Engineer: The target is an acyl-coenzyme A thioesterase PaaI-like protein from an unclassified Paraburkholderia.

Target sequence: MTIDPEHPLMEAIRQHPLHIALGRQSVRAAGGEAWIEARVGELTVNAYGRTHSTFLTTFMDMAAFAASLSLLPASRKASTFDAHYSMMNGSKQGDDVHFYATVIKNSNTLKFVNVTATYTDTLLAQALIVQAVL

Starting minibinder: LREEIIRILIEGQEEALRRMREADEEDAASGEPYSEAESDRKWLEIIAENRAETREKILEVIAR

Predicted complex (target, then binder):
Amino acid sequence: MTIDPEHPLMEAIRQHPLHIALGRQSVRAAGGEAWIEARVGELTVNAYGRTHSTFLTTFMDMAAFAASLSLLPASRKASTFDAHYSMMNGSKQGDDVHFYATVIKNSNTLKFVNVTATYTDTLLAQALIVQAVL
Amino acid sequence: LREEIIRILIEGQEEALRRMREADEEDAASGEPYSEAESDRKWLEIIAENRAETREKILEVIAR
Repeated sequence: MTIDPEHPLMEAIRQHPLHIALGRQSVRAAGGEAWIEARVGELTVNAYGRTHSTFLTTFMDMAAFAASLSLLPASRKASTFDAHYSMMNGSKQGDDVHFYATVIKNSNTLKFVNVTATYTDTLLAQALIVQAVL
Repeated sequence: LREEIIRILIEGQEEALRRMREADEEDAASGEPYSEAESDRKWLEIIAENRAETREKILEVIAR
């Protein structure tokens, strides 16, 4: 019999009141991958009517974190050490944005994570995020 | 102009990923014992260099 428990911090991610307020609809992670869906809302549009960059960076960082947790035992965690973001396109209030993270290097002390944010066929942002294992 | 900048950003990240794979392939072919710390250092250097190169390409386009 195989028990495949999720990392315990995943529930803390799902219940985080800030992420819920910022429009996060779902999060899941397995095998060094993570998927977040989040909806752009009134709190996450800028003065131009476009998505705040912090909407994108928050959920790209959280997708990287979830992906890293999926490769860690319950006793370990990760924290963003360094991140490089490229912002290409914005989206609008009501849009469901998809965040996809993949651990591309699974070192004992660092996880290197590739992340994209997309709306339909449009790439909104991409990142390389480095997380320290704690 | 906007479309060119977006293309530069996408291509820049693709290039970084290629260089990271090349570094790993070179390490595997080298015959040297694997050093995780050295491998991580190379990947961090690739990220930093790629960021600078991508920025310079964008600045060149903007300066026209």

Analyst: All structures and binding outcomes here are computed predictions, not measurements.

Engineer: What happens with Leu9 to Gln, in the binder's first helix?

Analyst: This mutant is predicted to bind more tightly and becomes the incumbent. Like leucine, glutamine rests against target Ser86 and has a backbone hydrogen bond with Gln126. It also reaches target Met88, as binder Ile10 now does, while binder Gln13 loses its hydrogen bond to the backbone of target Ala127. The added contact around Met88 may explain the gain.

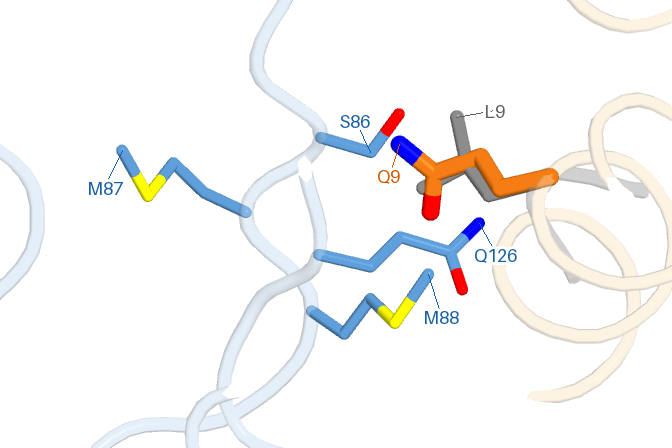
Leu9 to Gln beside target Ser86, Met88 and Gln126, with the old side chain gray, the new one orange and target residues blue. In every panel, a dashed line is a polar contact in that particular model; a bond that most other predictions lack is treated as absent in the text.

Engineer: And Met20 to Phe, further along that helix?

Analyst: Predicted binding is about the same, so Met20 stays. Methionine only grazes target Ile104 and Leu128, whereas the ring sits against both. That hydrophobic match brings no net benefit, perhaps because binder Gln9 loses its backbone hydrogen bond with target Gln126.

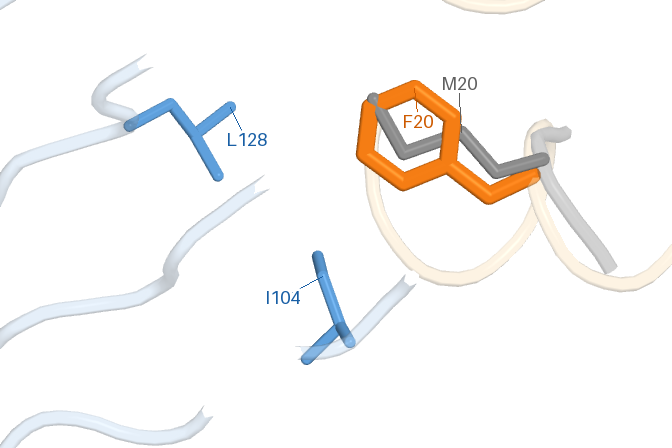
Met20 to Phe with target Ile104 and Leu128.

Engineer: What about shortening binder Gln13 to Asn?

Analyst: The prediction hardly moves, and the incumbent stands. Gln13 hydrogen-bonds to target Asn114 and lies against Gln126 and Leu128. The shorter amide gives up Asn114 and Leu128 and hydrogen-bonds to Gln126 instead, which may compensate. Binder Gln9 again loses its backbone bond.

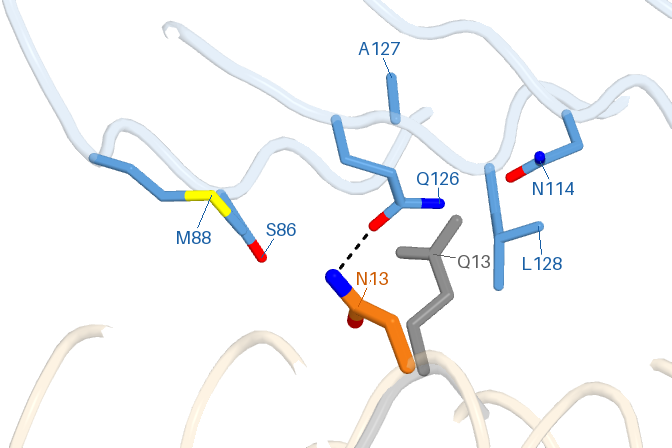
Gln13 to Asn near target Asn114, Gln126 and Leu128.

Engineer: Arg2 to Lys, at the start of the first helix?

Analyst: It makes no real difference to predicted binding and is dropped. Arginine hydrogen-bonds to Asn89 in a target loop, while lysine only brushes Met88 and Asn89. That bond appears dispensable.

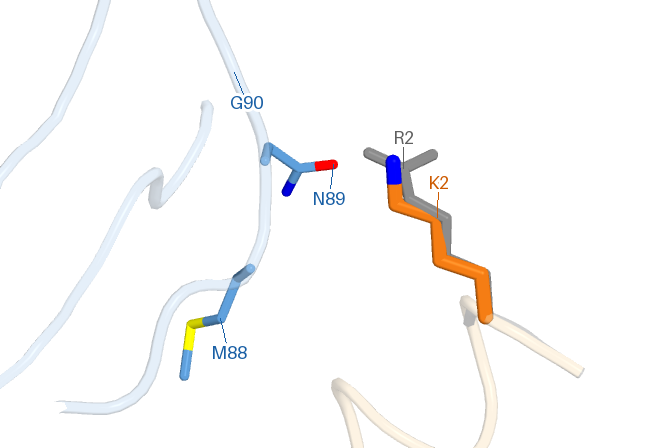
Arg2 to Lys beside target Met88 and Asn89.

Engineer: In the binder's second helix, how does Ile47 to Met fare?

Analyst: The mutant is predicted to bind about as tightly as the incumbent, so Ile47 remains. Isoleucine touches target His84 and Phe112, and the longer methionine adds Leu128 and Val130. Binder Gln13 regains its bond to the target Ala127 backbone, while binder Gln9 loses its backbone bond. Touching more of the target's strands is apparently not enough.

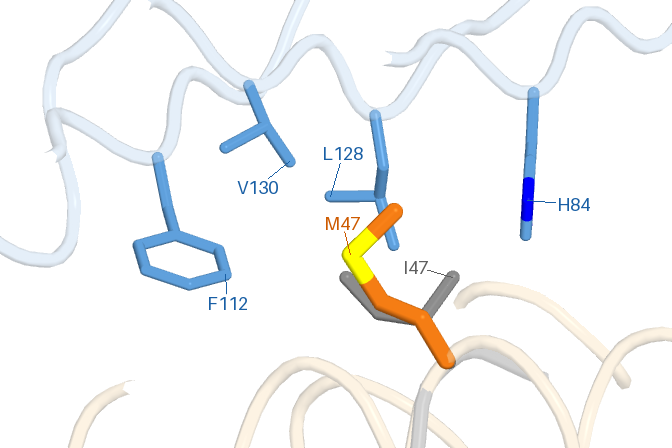
Ile47 to Met among target His84, Phe112, Leu128 and Val130.

Engineer: Back in the first helix, Gln13 to Thr?

Analyst: Predicted binding is essentially unchanged, and Gln13 stays. Like asparagine, threonine trades target Asn114 and Leu128 for a hydrogen bond to Gln126, and binder Gln9 loses its backbone bond. Short polar side chains seem tolerated here.

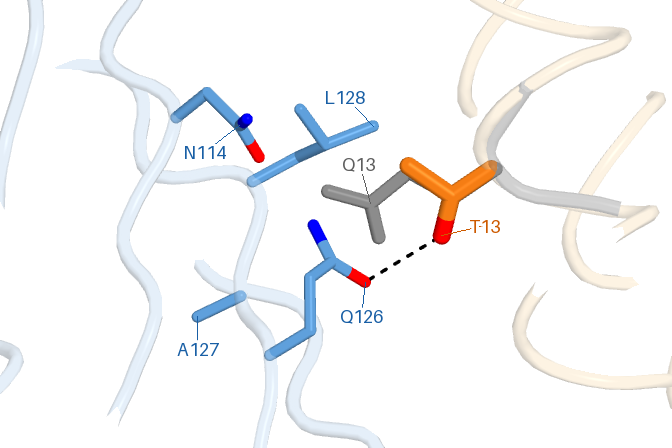
Gln13 to Thr near target Asn114, Gln126 and Leu128.

Engineer: Suppose the binder takes Ile6 to Tyr, Tyr34 to Glu and Asp40 to Gln together.

Analyst: That mutant is predicted to bind far more weakly and is discarded. It has no reliable placement on the target, so only the old contacts can be described. Ile6, in the first helix, leans on target Met88, and Tyr34, in the connecting loop, skims target Lys105. Asp40, in the second helix, forms a salt bridge with Lys105, hydrogen-bonds to Ser107 and touches Leu110 and Phe112. Removing its charge is a plausible cause, but the three changes cannot be separated.

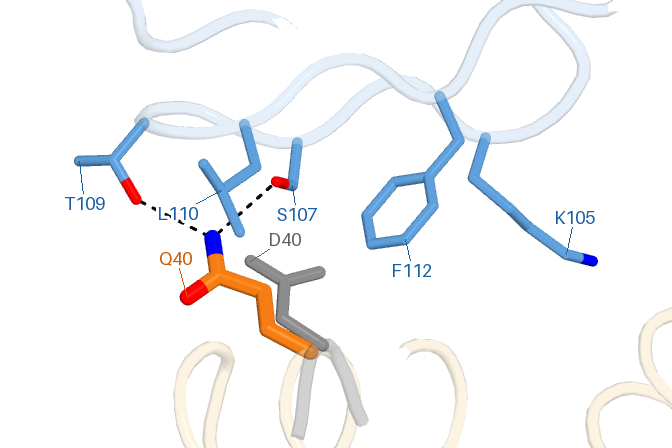
Asp40 to Gln with target Lys105, Ser107, Leu110 and Phe112.

Engineer: What does reversing a charge do, with Arg51 to Glu in the second helix?

Analyst: Binding is predicted to stay level, so Arg51 is retained. The incumbent's arginine only just reaches target His84 and Tyr85, while glutamate lies against His84 and hydrogen-bonds to it. Either charge seems acceptable in this setting.

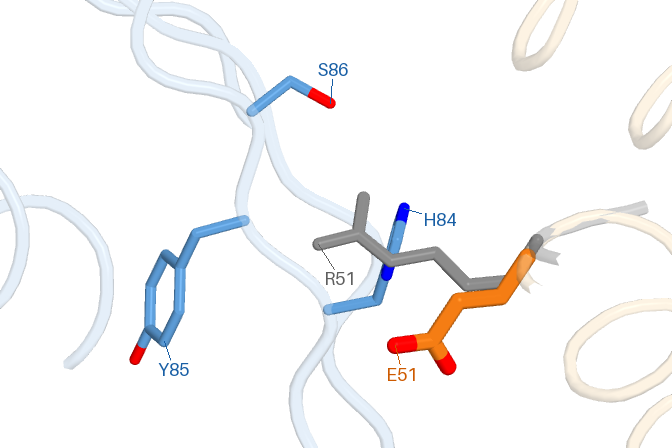
Arg51 to Glu beside target His84 and Tyr85.

Engineer: And binder Asp40 to Glu, which keeps the charge?

Analyst: It is predicted to bind more weakly, and Asp40 stays. Glutamate still touches target Ser107 and Leu110 and bonds to the Leu110 backbone, but loses the Lys105 salt bridge, the Ser107 hydrogen bond and the Phe112 contact. Binder Asp24 picks up Lys105 and binder Gln13 bonds to the target Ala127 backbone, without making up the loss. The extra methylene probably carries the carboxylate past its partners, so length matters as well as charge.

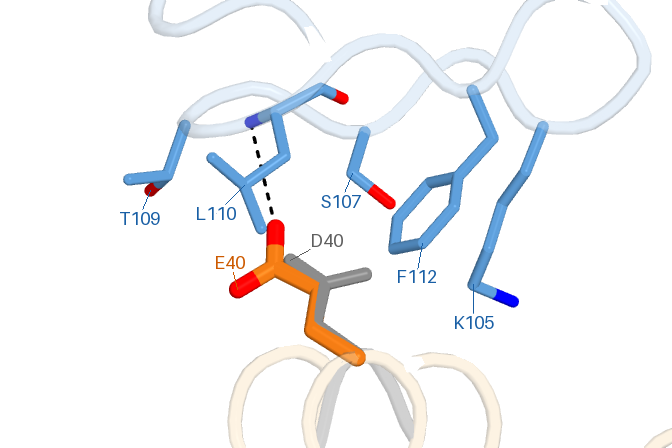
Asp40 to Glu with target Lys105, Ser107, Leu110 and Phe112.

Engineer: How about Leu1 to Gln, Gln9 back to Leu and Met20 to Phe, all in the binder?

Analyst: Together they leave predicted binding about where it was, and none is kept. Neither residue at the binder's N-terminus holds a lasting target contact. Leu9 keeps target Ser86 and Met88 but lacks the backbone bond with Gln126, Phe20 settles against Ile104 and Leu128, and binder Gln13 regains the Ala127 backbone. In this combination, glutamine at position 9 is evidently not essential.

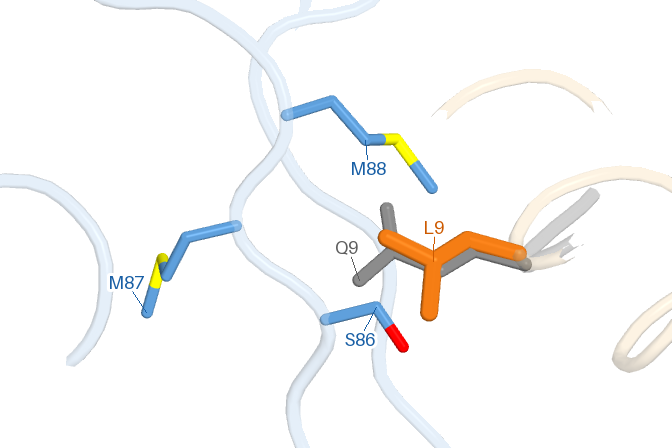
Gln9 to Leu beside target Ser86, Met87 and Met88.

Engineer: What of binder Gln13 to His?

Analyst: Tighter binding is predicted, making this the new incumbent. Histidine keeps the hydrogen bond to target Asn114 and the contacts with Gln126 and Leu128, and also lies against Ala127. Binder Gln9 swaps its backbone bond with target Gln126 for a bond to the Met87 backbone, and binder Met20 now rests on target Leu128. The ring probably suits this spot because it reaches Asn114, unlike asparagine or threonine, and offers a flat face that glutamine lacks.

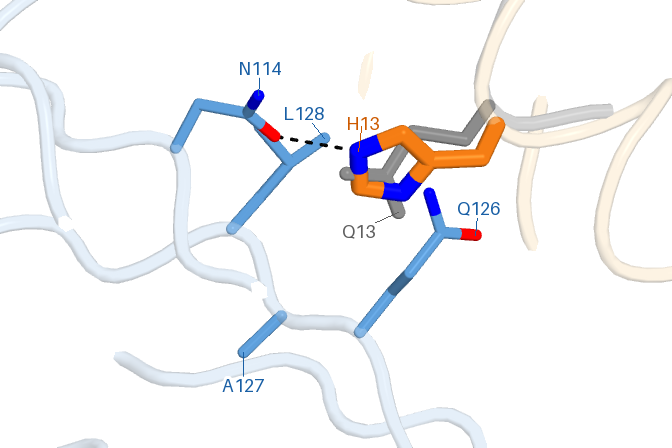
Gln13 to His with target Asn114, Gln126, Ala127 and Leu128.

Engineer: One helical turn along, Ala16 to Met?

Analyst: Predicted binding holds steady, so the change is not adopted. Methionine makes full contact with target Leu128, which alanine scarcely reaches, and binder Ile47 gains that contact too. However, binder His13 and Met20 both lose Leu128, and His13 also loses Ala127. The larger side chain seems to redistribute contact more than add to it.

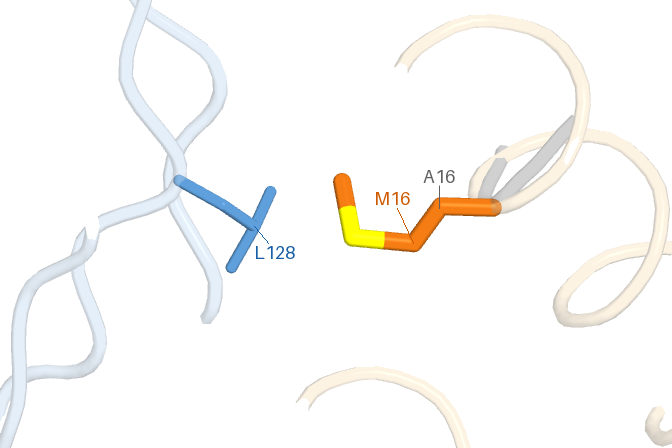
Ala16 to Met beside target Leu128.

Engineer: Ser35 to Asp, in the binder's connecting loop?

Analyst: There is no appreciable shift in predicted binding, and Ser35 stays. Neither side chain engages the target consistently, so the added charge presumably has no partner there.

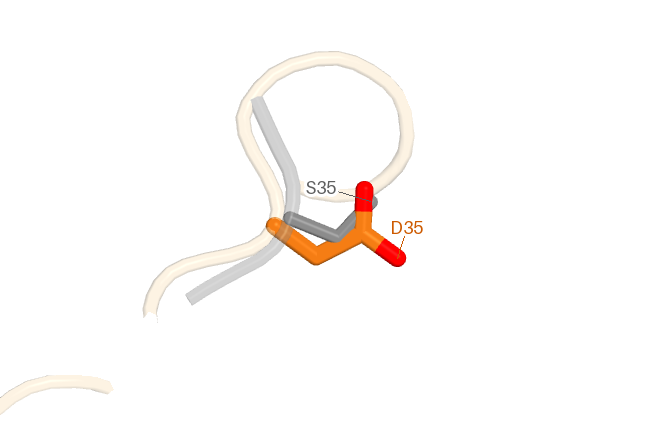
Ser35 to Asp, with no target residue close enough to be drawn.

Engineer: And Ile10 to Lys, in the first helix?

Analyst: This mutant is predicted to match the incumbent, which remains. Both side chains contact target Met88 and Leu123. Lysine's hydrocarbon stem can probably stand in for isoleucine while its charge stays in solvent.

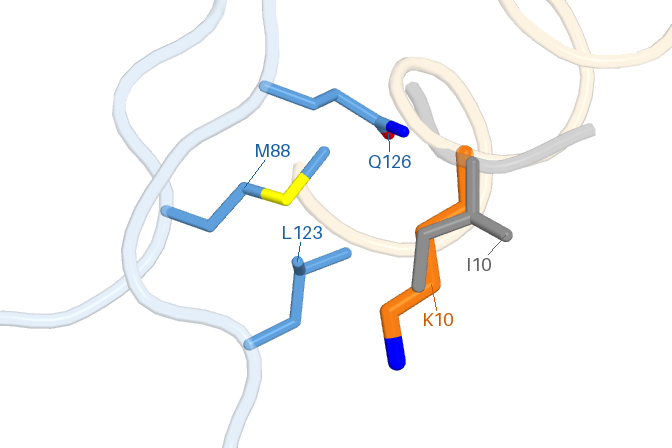
Ile10 to Lys near target Met88 and Leu123.

Engineer: What if Leu17 to Tyr in the first helix comes with Leu44 to Met and Arg51 to Pro in the second?

Analyst: The prediction is for far weaker binding, and all three are rejected. Tyr17 sits against target Ile104, where leucine lightly touched Ile104, Asn114 and Leu128. Met44 keeps target Phe81 and Phe112 but loses Val130, Pro51 still meets His84, and binder Met20 loses target Leu128. These modest shifts hardly explain so large a drop. Proline may disrupt the helix, since it cannot donate a backbone hydrogen bond, but no mutant isolates it.

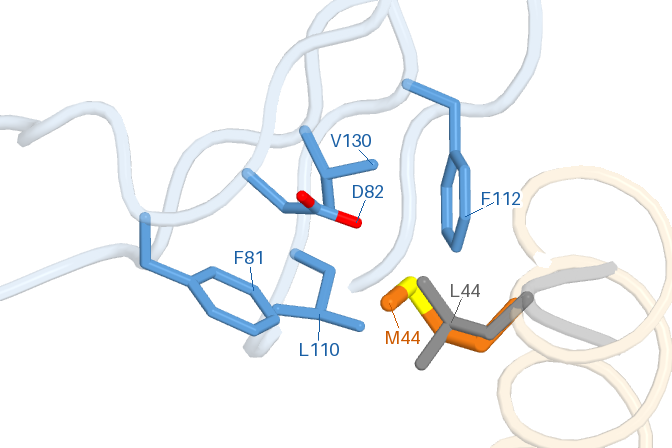
Leu44 to Met among target Phe81, Phe112 and Val130.

Engineer: And combining binder Ala16 to Met, Met20 to Phe and Ile47 to Phe?

Analyst: The mutant is predicted to bind more tightly, and all three changes enter the incumbent. Met16 rests on target Leu128, and Phe20 adds Ile104 to the Leu128 contact methionine had. Phe47 keeps target His84 and leaves Phe112, spreading across Asp82, Ala83, Leu128 and Val130.

Elsewhere, binder Asp40 gains a hydrogen bond to target Thr109, Leu44 reaches target Leu110, and Arg51 forms a salt bridge with target Asp82. Binder Gln9 loses its bond to Met87, His13 loses Leu128, and Asp40 loses Phe112. Fuller hydrophobic coverage of the strands is a likely explanation. Met16 and Phe20 were each neutral alone, but Phe47 never appears alone, so the gain belongs to the set.

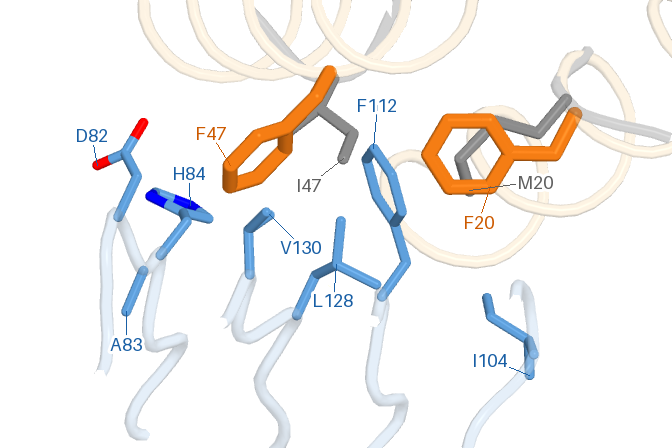
Ile47 to Phe and Met20 to Phe with target Asp82, His84, Ile104, Leu128 and Val130.

Engineer: Which design is best overall?

Analyst: That last one, which carries Gln9, His13, Met16, Phe20 and Phe47. It is predicted to bind far more tightly than the starting design, with a confidently modelled interface.

Final sequence: LREEIIRIQIEGHEEMLRRFREADEEDAASGEPYSEAESDRKWLEIFAENRAETREKILEVIAR

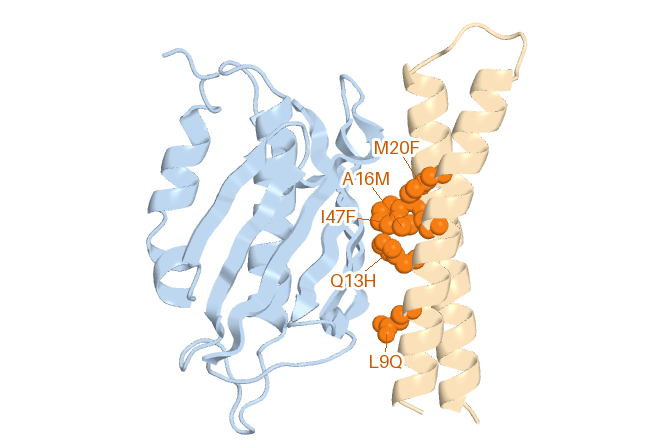
The whole final complex, with the target pale blue, the binder pale orange and side chains that differ from the start as orange spheres.

Engineer: So what does this target want from a binder?

Analyst: The predictions favor two helices covering its strands with large hydrophobic side chains. Binder Met16, Phe20 and Phe47 gather around target Leu128, Trp43 covers target Ile104, Lys105 and Phe112, and Leu44 meets target Phe81, Leu110 and Phe112. Binder Ile6, Gln9 and Ile10 surround target Met88.

They also favor polar groups of the right reach: histidine at binder position 13 for target Asn114, and a short acid at 40 for target Lys105, Ser107 and Thr109. Binder Glu36 and Ser39 add hydrogen bonds to target Asn108 and Lys105, respectively. Binder positions 2, 10 and 35 tolerate the changes tried, and 51 accepts glutamate, though only in a design without the Asp82 salt bridge.

The predictions argue against lengthening Asp40 and, less certainly, against neutralizing it or putting proline in the second helix. Enlarging a single hydrophobic side chain at 16, 20 or 47 brings no predicted gain in the cases tried, so those positions are best considered together.